The antibody covered a mostly helical face of a bacterial carrier domain-containing protein, where exposed leucines lay among polar and charged side chains, along with the loops bordering it. The structures and binding effects described here may be plausible, but all were computed and none measured.

Target sequence: MLEKVRGIAADVLQVGTGEITPQSSTETIEGWDSLRHLSLILAFEQEFGVQFEPEDIDSMNSVERIVGVLEAKLDHRA

Starting antibody Fv, numbered sequentially along each chain: VH: QVQLVESGGNVVQPGRSLRLSCTASGFTFSKNYMHWVRQAPDKGLEWVAIILYGGSGKFYADSVKGRFTISRDNSKDTLYLQMNSLRAEDTAVYYCAKLPTSGGQEDGKDVWGQGTTVTVSS VL: DIQMTQSPSTLSASVGDRVTITCRASQSVISLFAWYQQKPGKAPKLLIYKASSLGSGVPSRFSGSGSGTEFTLTISGLQPDDFATYYCQQFYDGFTFGQGTKVEIK

Predicted structure:
Amino acid sequence: MLEKVRGIAADVLQVGTGEITPQSSTETIEGWDSLRHLSLILAFEQEFGVQFEPEDIDSMNSVERIVGVLEAKLDHRA
Amino acid sequence: QVQLVESGGNVVQPGRSLRLSCTASGFTFSKNYMHWVRQAPDKGLEWVAIILYGGSGKFYADSVKGRFTISRDNSKDTLYLQMNSLRAEDTAVYYCAKLPTSGGQEDGKDVWGQGTTVTVSS
Amino acid sequence: DIQMTQSPSTLSASVGDRVTITCRASQSVISLFAWYQQKPGKAPKLLIYKASSLGSGVPSRFSGSGSGTEFTLTISGLQPDDFATYYCQQFYDGFTFGQGTKVEIK
């Protein structure tokens, strides 16, 4: 899960994968603004075949939080 | 039957306002991102705006930013476009659309309305 | 804004031909990319999403490839129903469409 999320985030945010840690966030990555956040949401929805709720979207402001939301969505589906 | 139906298109003078509506049926409107896309006569498609479900996330093409406002009423399954300070270049057929960006089991499906025509001329 | 440039703008082809349309983005859009078909007087219809995934109900003669800045739509064995205008769209930064490619009967 984490490695897949890191790869997608690196691609969308246009940074090296080595710059993406679980603590990477909208506050630590300069290019992670509101429009790029929408791009991330779209990429994760397409990759994992999920649909985020509005409250999920607001809480997904770091890599570790994104992983947590995705795990909850996929476990709830299973 | 999955359907989107636009309304509110009209002929207006430059500088005037119009409000377009789009009524959805046959799918859960409140759980879908919604778009407006327009097409000028004999021209290509131009994306206009998106609204996320819940209504808080709204994004616009540069050509309409500051003049158009997208909104939705999930209790009425209805999407809106408020168009202010209309210009001749806003003349187009306006489509509302559910595009393939939503994820989930609806991946790979789009829904478009028939379009509503806005003509801005003196 | 990301500019999407399609080529060619118009092409003439015969039934049975293999047709290739390209779309070039002014910057990388990774695979946040789709192809649409539109016939005169009708709304567009999705063909390909995620750059290479076939849309629901779309015939297998349509295929998409590419990532980053260059994308290709291929129609293998052109049918009469395929004479239409084709649009690419990116949804990486905004949701801009290409200018369109009209496929005409030769």

At the start, target L38 and L42 lay against heavy-chain Y33, I50, L52, F59 and T101 and light-chain F95. Heavy-chain Y53 covered target Q51 to P54, while light-chain Y92 reached target V12, Q14 and R36. This design served as the current lead until a mutant outperformed it.

## Mutant 1

Heavy-chain G54N and G104L were predicted to be neutral together, leaving the lead unchanged. In CDR-H2, the asparagine hydrogen-bonded to target D58. In CDR-H3, the leucine rested against target Q51, but the glycine's backbone bond to target V50 disappeared. Light-chain Y92 also lost bonds to target Q14 and R36, so gains and losses may have cancelled.

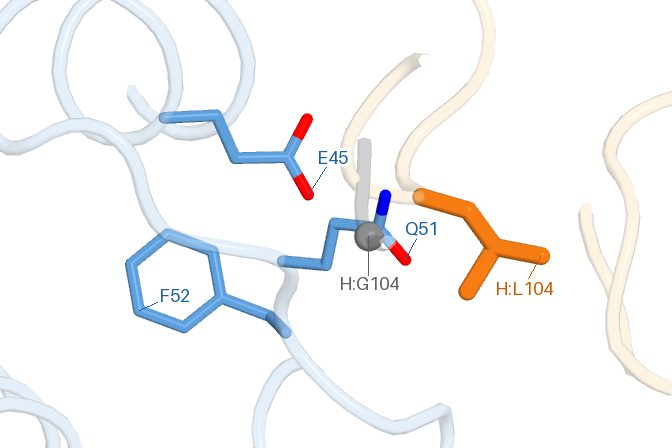
Heavy-chain G104L near target E45, Q51 and F52, with the old binder overlaid on the new pose (old side chain gray, new orange, target blue). Throughout, dashed lines are the polar contacts of just the one model drawn; only those that persist from model to model count as bonds in the text.

## Mutant 2

Heavy-chain F59L with light-chain I30D was predicted to be damaging. No reliable binding arrangement emerged. The phenylalanine had spanned target S34, L35 and L38, which a smaller leucine might cover poorly, and the aspartate put negative charge near target D11. Either could have been responsible.

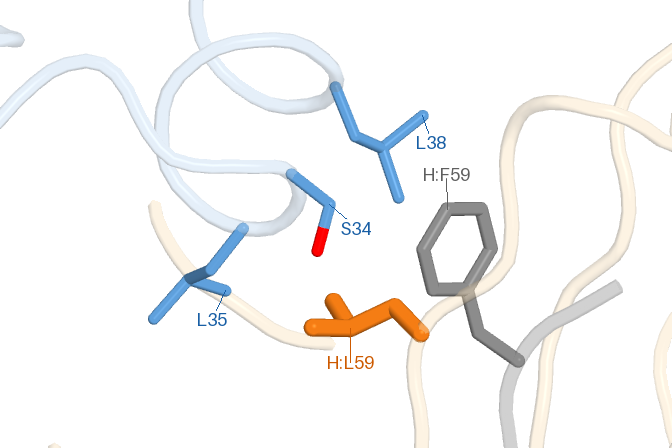
Heavy-chain F59L with target S34, L35 and L38.

## Mutant 3

Light-chain F91L and F95L, both in CDR-L3, were predicted to be strongly beneficial, and this mutant became the current lead. Position 91 left target Q46 and only grazed L42, while position 95 kept target L38 but released L42. Meanwhile, heavy-chain W47 reached target L35, heavy-chain L52 met target I41, and heavy-chain S56 bonded to target D58. Trimming the rings may have let the heavy chain settle more snugly.

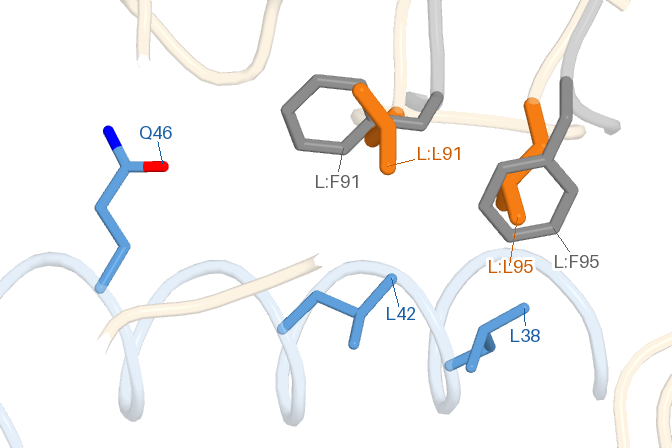
Light-chain F91L and F95L with target L38, L42 and Q46.

## Mutant 4

The prediction for heavy-chain I50H plus F59I was highly deleterious. Both original residues had touched target L38, and without them the complex could not be modelled with confidence. A polar histidine and a smaller isoleucine probably made a poor cover for that leucine.

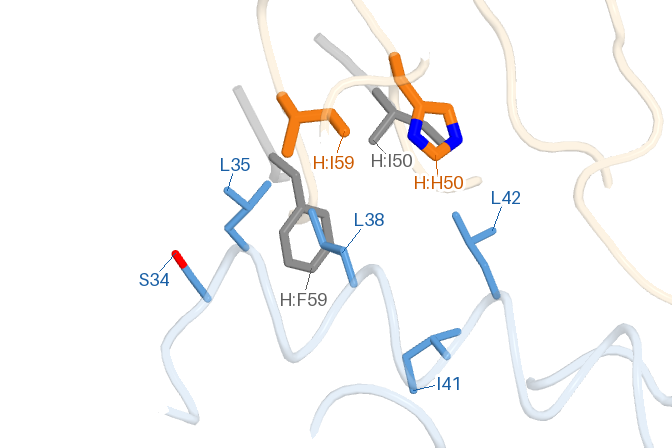
Heavy-chain I50H and F59I with target S34, L35, L38, I41 and L42.

## Mutant 5

Combining heavy-chain F59N and S102F with light-chain Q27H and S31Y was predicted to be severely damaging. The binding mode became uncertain. Besides the ring over target L38, the mutations removed side chains at two hydrogen-bonding sites: heavy-chain S102 had bonded to target E45, and light-chain Q27 to target Q14. The light-chain tyrosine also added bulk near target Q46.

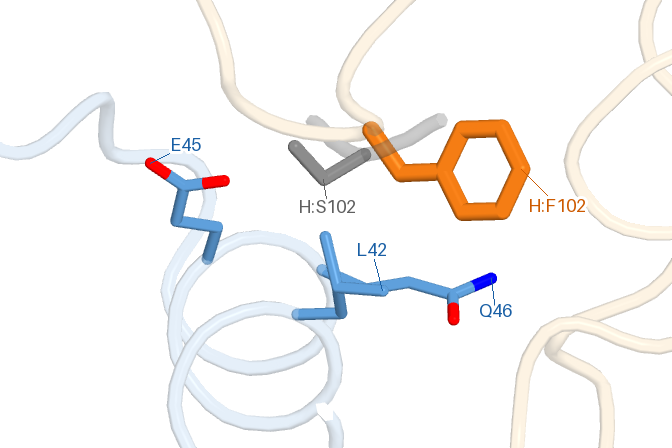
Heavy-chain S102F with target L42, E45 and Q46.

## Mutant 6

Heavy-chain K31M and L52Y, together with light-chain I30H and D93W, were predicted to be strongly deleterious. The methionine gave up the lysine's salt bridge to target E53 and backbone bond to Q51. The tryptophan lay across target V12, Q14 and R36, replacing the aspartate's salt bridge to R36. The tyrosine preserved the leucine's contacts and the histidine bonded to target D11, but these apparently could not offset the losses.

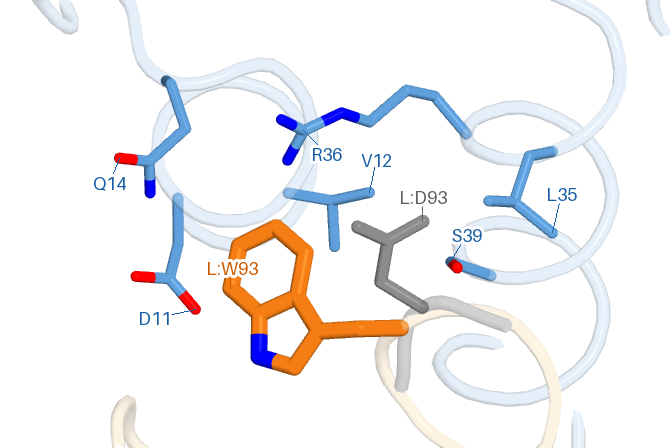
Light-chain D93W with target D11, V12, Q14, L35, R36 and S39.

## Mutant 7

A mutant carrying heavy-chain Y53V, S56N and F59W and light-chain G94K was predicted to be damaging. The tyrosine had hydrogen-bonded to target Q51 and the F52 backbone while covering F52 to P54 and I57, whereas valine reached only P54. The asparagine lost the serine's bond to target D58. Those losses seemed to outweigh the lysine's contact with target L35 and the tryptophan's fit, which covered target S34, L35 and L38 and bonded to S34.

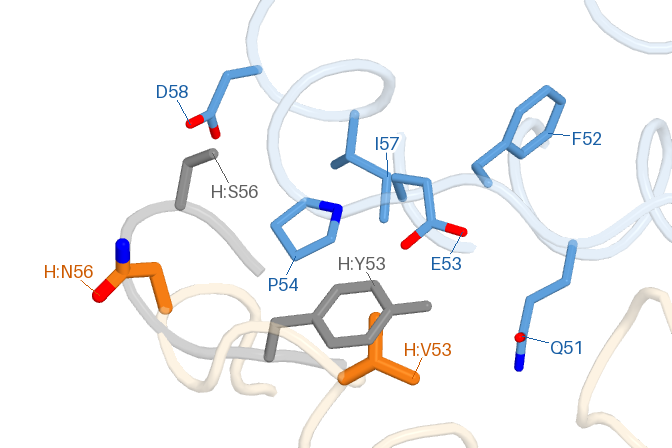
Heavy-chain Y53V and S56N with target Q51 to P54, I57 and D58.

## Mutant 8

Heavy-chain Y33L, Y53F and F59L with light-chain Y92M were predicted to be very damaging. No dependable complex was obtained. Heavy-chain Y33 had covered target L42 and bonded to E45, and light-chain Y92 had bonded to the backbone of target D11 and V12. All three tyrosine hydroxyls vanished along with the ring over target L38, so no single cause could be assigned.

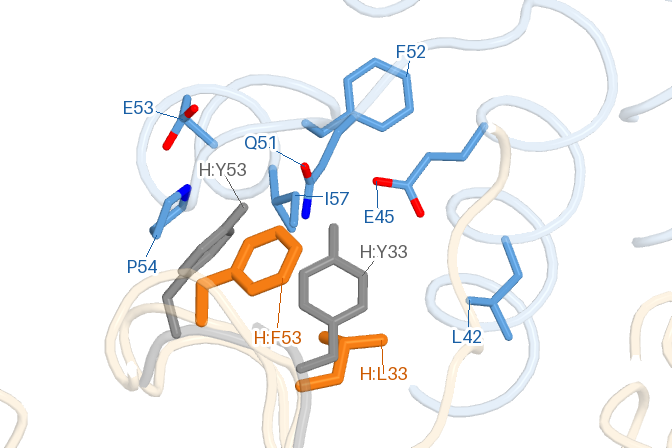
Heavy-chain Y33L and Y53F with target L42, E45, Q51 to P54 and I57.

## Mutant 9

Pairing heavy-chain Y33L with light-chain D93R was predicted to be highly deleterious. The antibody's placement was unresolved. Leucine could not supply the tyrosine's hydrogen bond to target E45, and arginine turned the salt bridge with target R36 into a likely repulsion.

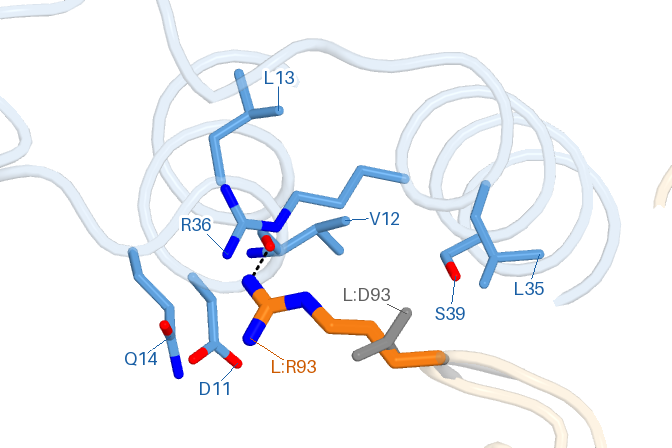
Light-chain D93R with target D11 to Q14, L35, R36 and S39.

## Mutant 10

For heavy-chain Y33P, Y53G and T101I plus light-chain S31R, the predicted effect was severely damaging. The model gave no trustworthy arrangement. The threonine and serine had only brushed target L42 and Q46, respectively, so stripping the tyrosines from target E45 and the Q51 loop was the likelier cause. Proline and glycine may also have disturbed the antibody's loops.

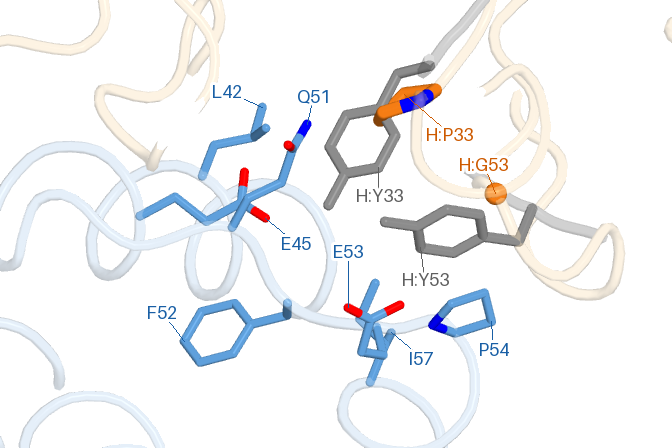
Heavy-chain Y33P and Y53G with target L42, E45, Q51 to P54 and I57.

## Mutant 11

Heavy-chain Y53P alongside the light-chain reversion L95F was predicted to be strongly deleterious. The phenylalanine regained target L42, but proline merely skimmed target P54 and made none of the tyrosine's hydrogen bonds. The heavy-chain W47, L52 and S56 contacts gained in mutant 3 also disappeared, so both mutations may have contributed.

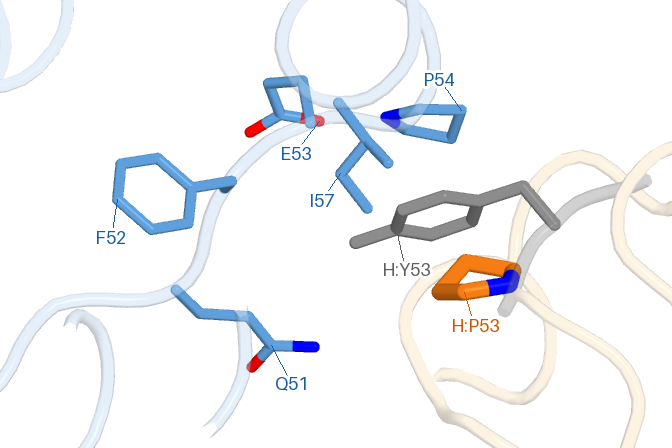
Heavy-chain Y53P with target Q51 to P54 and I57.

## Mutant 12

Together, heavy-chain Y53T and F59L were predicted to be very damaging. No convincing binding mode remained. Threonine retained a hydroxyl but was probably too short to reach target Q51 and F52 as tyrosine had, while leucine again replaced the ring over target S34 and L38.

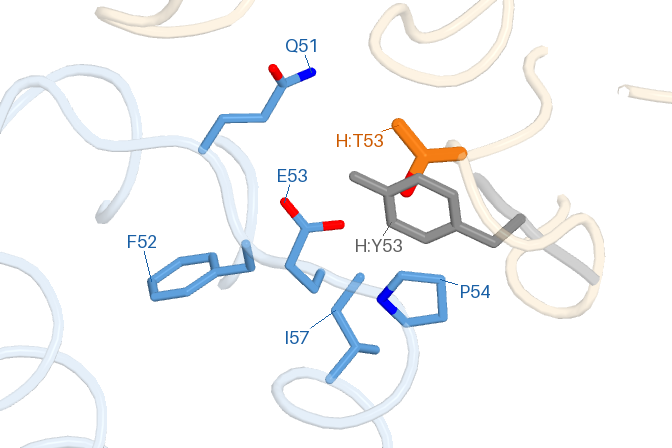
Heavy-chain Y53T with target Q51 to P54 and I57.

## Mutant 13

Heavy-chain G103F and G104Y with light-chain Y92V and D93G were predicted to be tolerated, roughly matching the current lead without replacing it. The small light-chain residues surrendered hydrogen bonds to target D11, V12 and S39 and the R36 salt bridge. In CDR-H3, the phenylalanine met target Q51, while the tyrosine covered target G49 and V50 and bonded to the G49 backbone in place of the glycine's V50 bond. Either the rings compensated, or the lost contacts had contributed little.

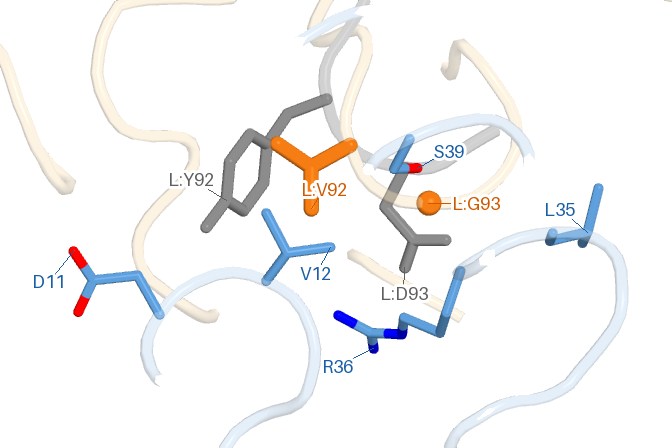
Light-chain Y92V and D93G with target D11, V12, L35, R36 and S39.

## Mutant 14

Heavy-chain G103D combined with light-chain L95F was predicted to be highly deleterious. The glycine had sat loosely beside target E45, Q46, G49 and V50, but the aspartate found no lasting partner, perhaps because E45 repelled it. As in mutant 11, the phenylalanine recovered target L42 while the heavy-chain contacts gained in mutant 3 were lost.

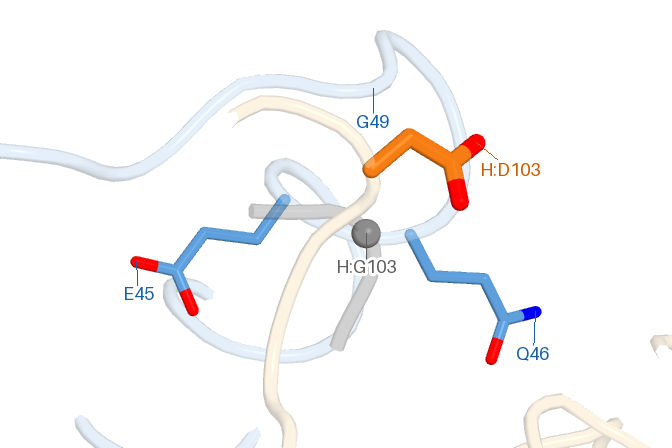
Heavy-chain G103D with target E45, Q46 and G49.

## Mutant 15

The set of heavy-chain Y33V, Y53F and K58S and light-chain D93H was predicted to be severely damaging. The complex was too uncertain to inspect. The lysine had made no consistent target contact, so suspicion fell on the missing tyrosine hydroxyls, which had engaged target E45, Q51 and F52, and on the removed salt bridge partner of target R36.

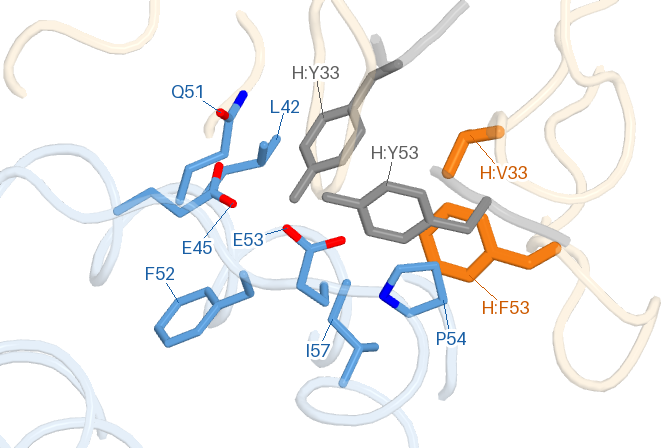
Heavy-chain Y33V and Y53F with target L42, E45, Q51 to P54 and I57.

## Mutant 16

Heavy-chain S56R with light-chain Y92L was predicted to be deleterious. The arginine converted a hydrogen bond with target D58 into a salt bridge, which may have been worth little at an exposed edge. The leucine touched target V12 and R36 and kept the backbone bond to S39, but lost the tyrosine's bonds to target D11 and V12. Heavy-chain Y53 also lost its bond to target F52 and its contact with I57, another possible cost.

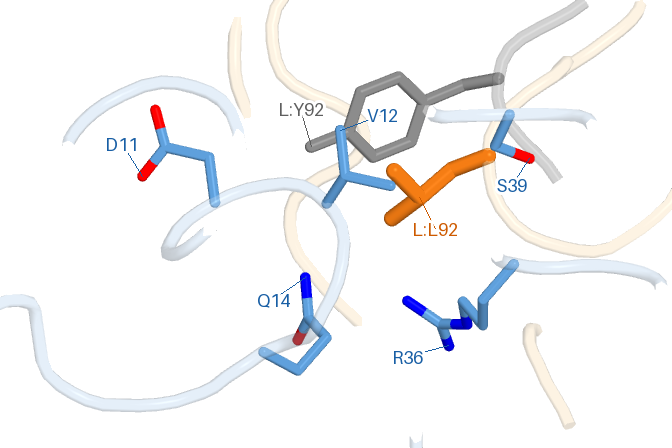
Light-chain Y92L with target D11, V12, Q14, R36 and S39.

## Mutant 17

Heavy-chain T101Q with light-chain Y92L, D93L and L95F was predicted to be advantageous, making this the current lead. The glutamine only brushed target E45, as the threonine had brushed L42. Light-chain L92 left target D11 and V12 to lie against S39, keeping its backbone bond there. Light-chain L93 exchanged the target R36 salt bridge for contact with L35, and light-chain F95 covered target L38 and L42.

Heavy-chain F59 also regained target L35, although heavy-chain W47, I50 and L52 each lost contact area. Better burial of the target's leucines by CDR-L3 could explain the gain. Y92L and L95F had both appeared in poorer mutants, so their value probably depended on the accompanying mutations.

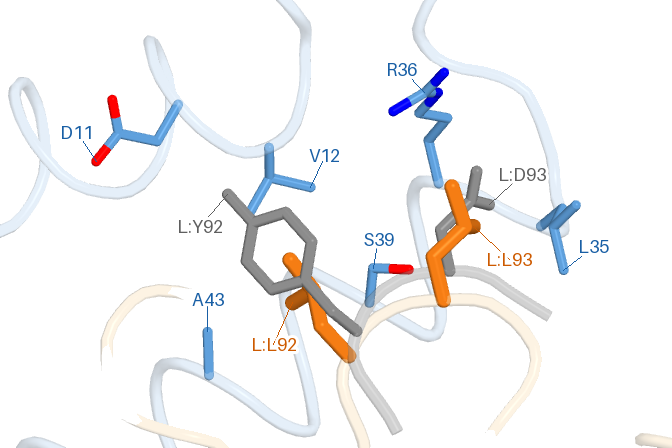
Light-chain Y92L and D93L with target D11, V12, L35, R36, S39 and A43.

## The final design

Mutant 17 was the best overall, and its predicted binding was far better than the starting antibody's, with a confidently modelled interface. It carried heavy-chain T101Q and light-chain F91L, Y92L and D93L, while light-chain position 95 had returned to phenylalanine.

Final sequence: VH: QVQLVESGGNVVQPGRSLRLSCTASGFTFSKNYMHWVRQAPDKGLEWVAIILYGGSGKFYADSVKGRFTISRDNSKDTLYLQMNSLRAEDTAVYYCAKLPQSGGQEDGKDVWGQGTTVTVSS VL: DIQMTQSPSTLSASVGDRVTITCRASQSVISLFAWYQQKPGKAPKLLIYKASSLGSGVPSRFSGSGSGTEFTLTISGLQPDDFATYYCQQLLLGFTFGQGTKVEIK

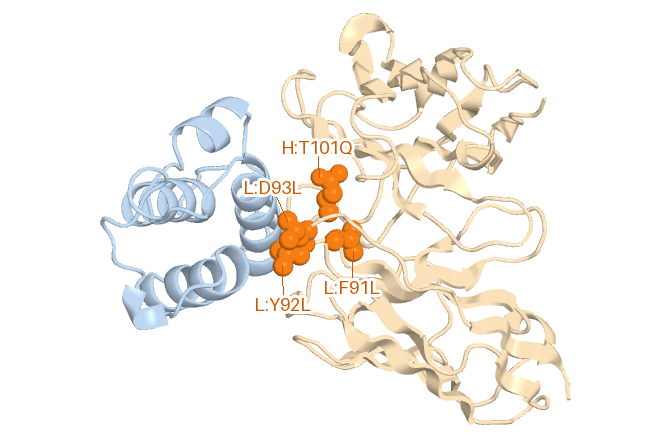
The final complex, with the target pale blue, the binder pale orange and side chains differing from the start as orange spheres.

## What the predictions favored

The predictions favored hydrophobic cover for target L35, L38 and L42, supplied by heavy-chain L52 and F59 and light-chain L32, L93 and F95. Heavy-chain position 59 seemed to need an aromatic ring, since only phenylalanine and tryptophan appeared there in well-defined complexes. Leucine at light-chain 91 was present in both improved designs, though never tested alone.

At the polar border, tyrosine was favored at heavy-chain 33, covering target L42 and bonding to E45, and at heavy-chain 53, covering target P54 and bonding to Q51. Every mutant replacing either fared worse, always alongside other mutations. Target S39 and Q46 offered further hydrogen bonds, whereas the R36 salt bridge and the bonds to target D11 and V12 were dispensable in the final combination.

The predictions argued against shrinking heavy-chain Y33, Y53 or F59 and, more tentatively, against placing polar side chains over target L38, negative charge beside target E45 or positive charge beside target R36.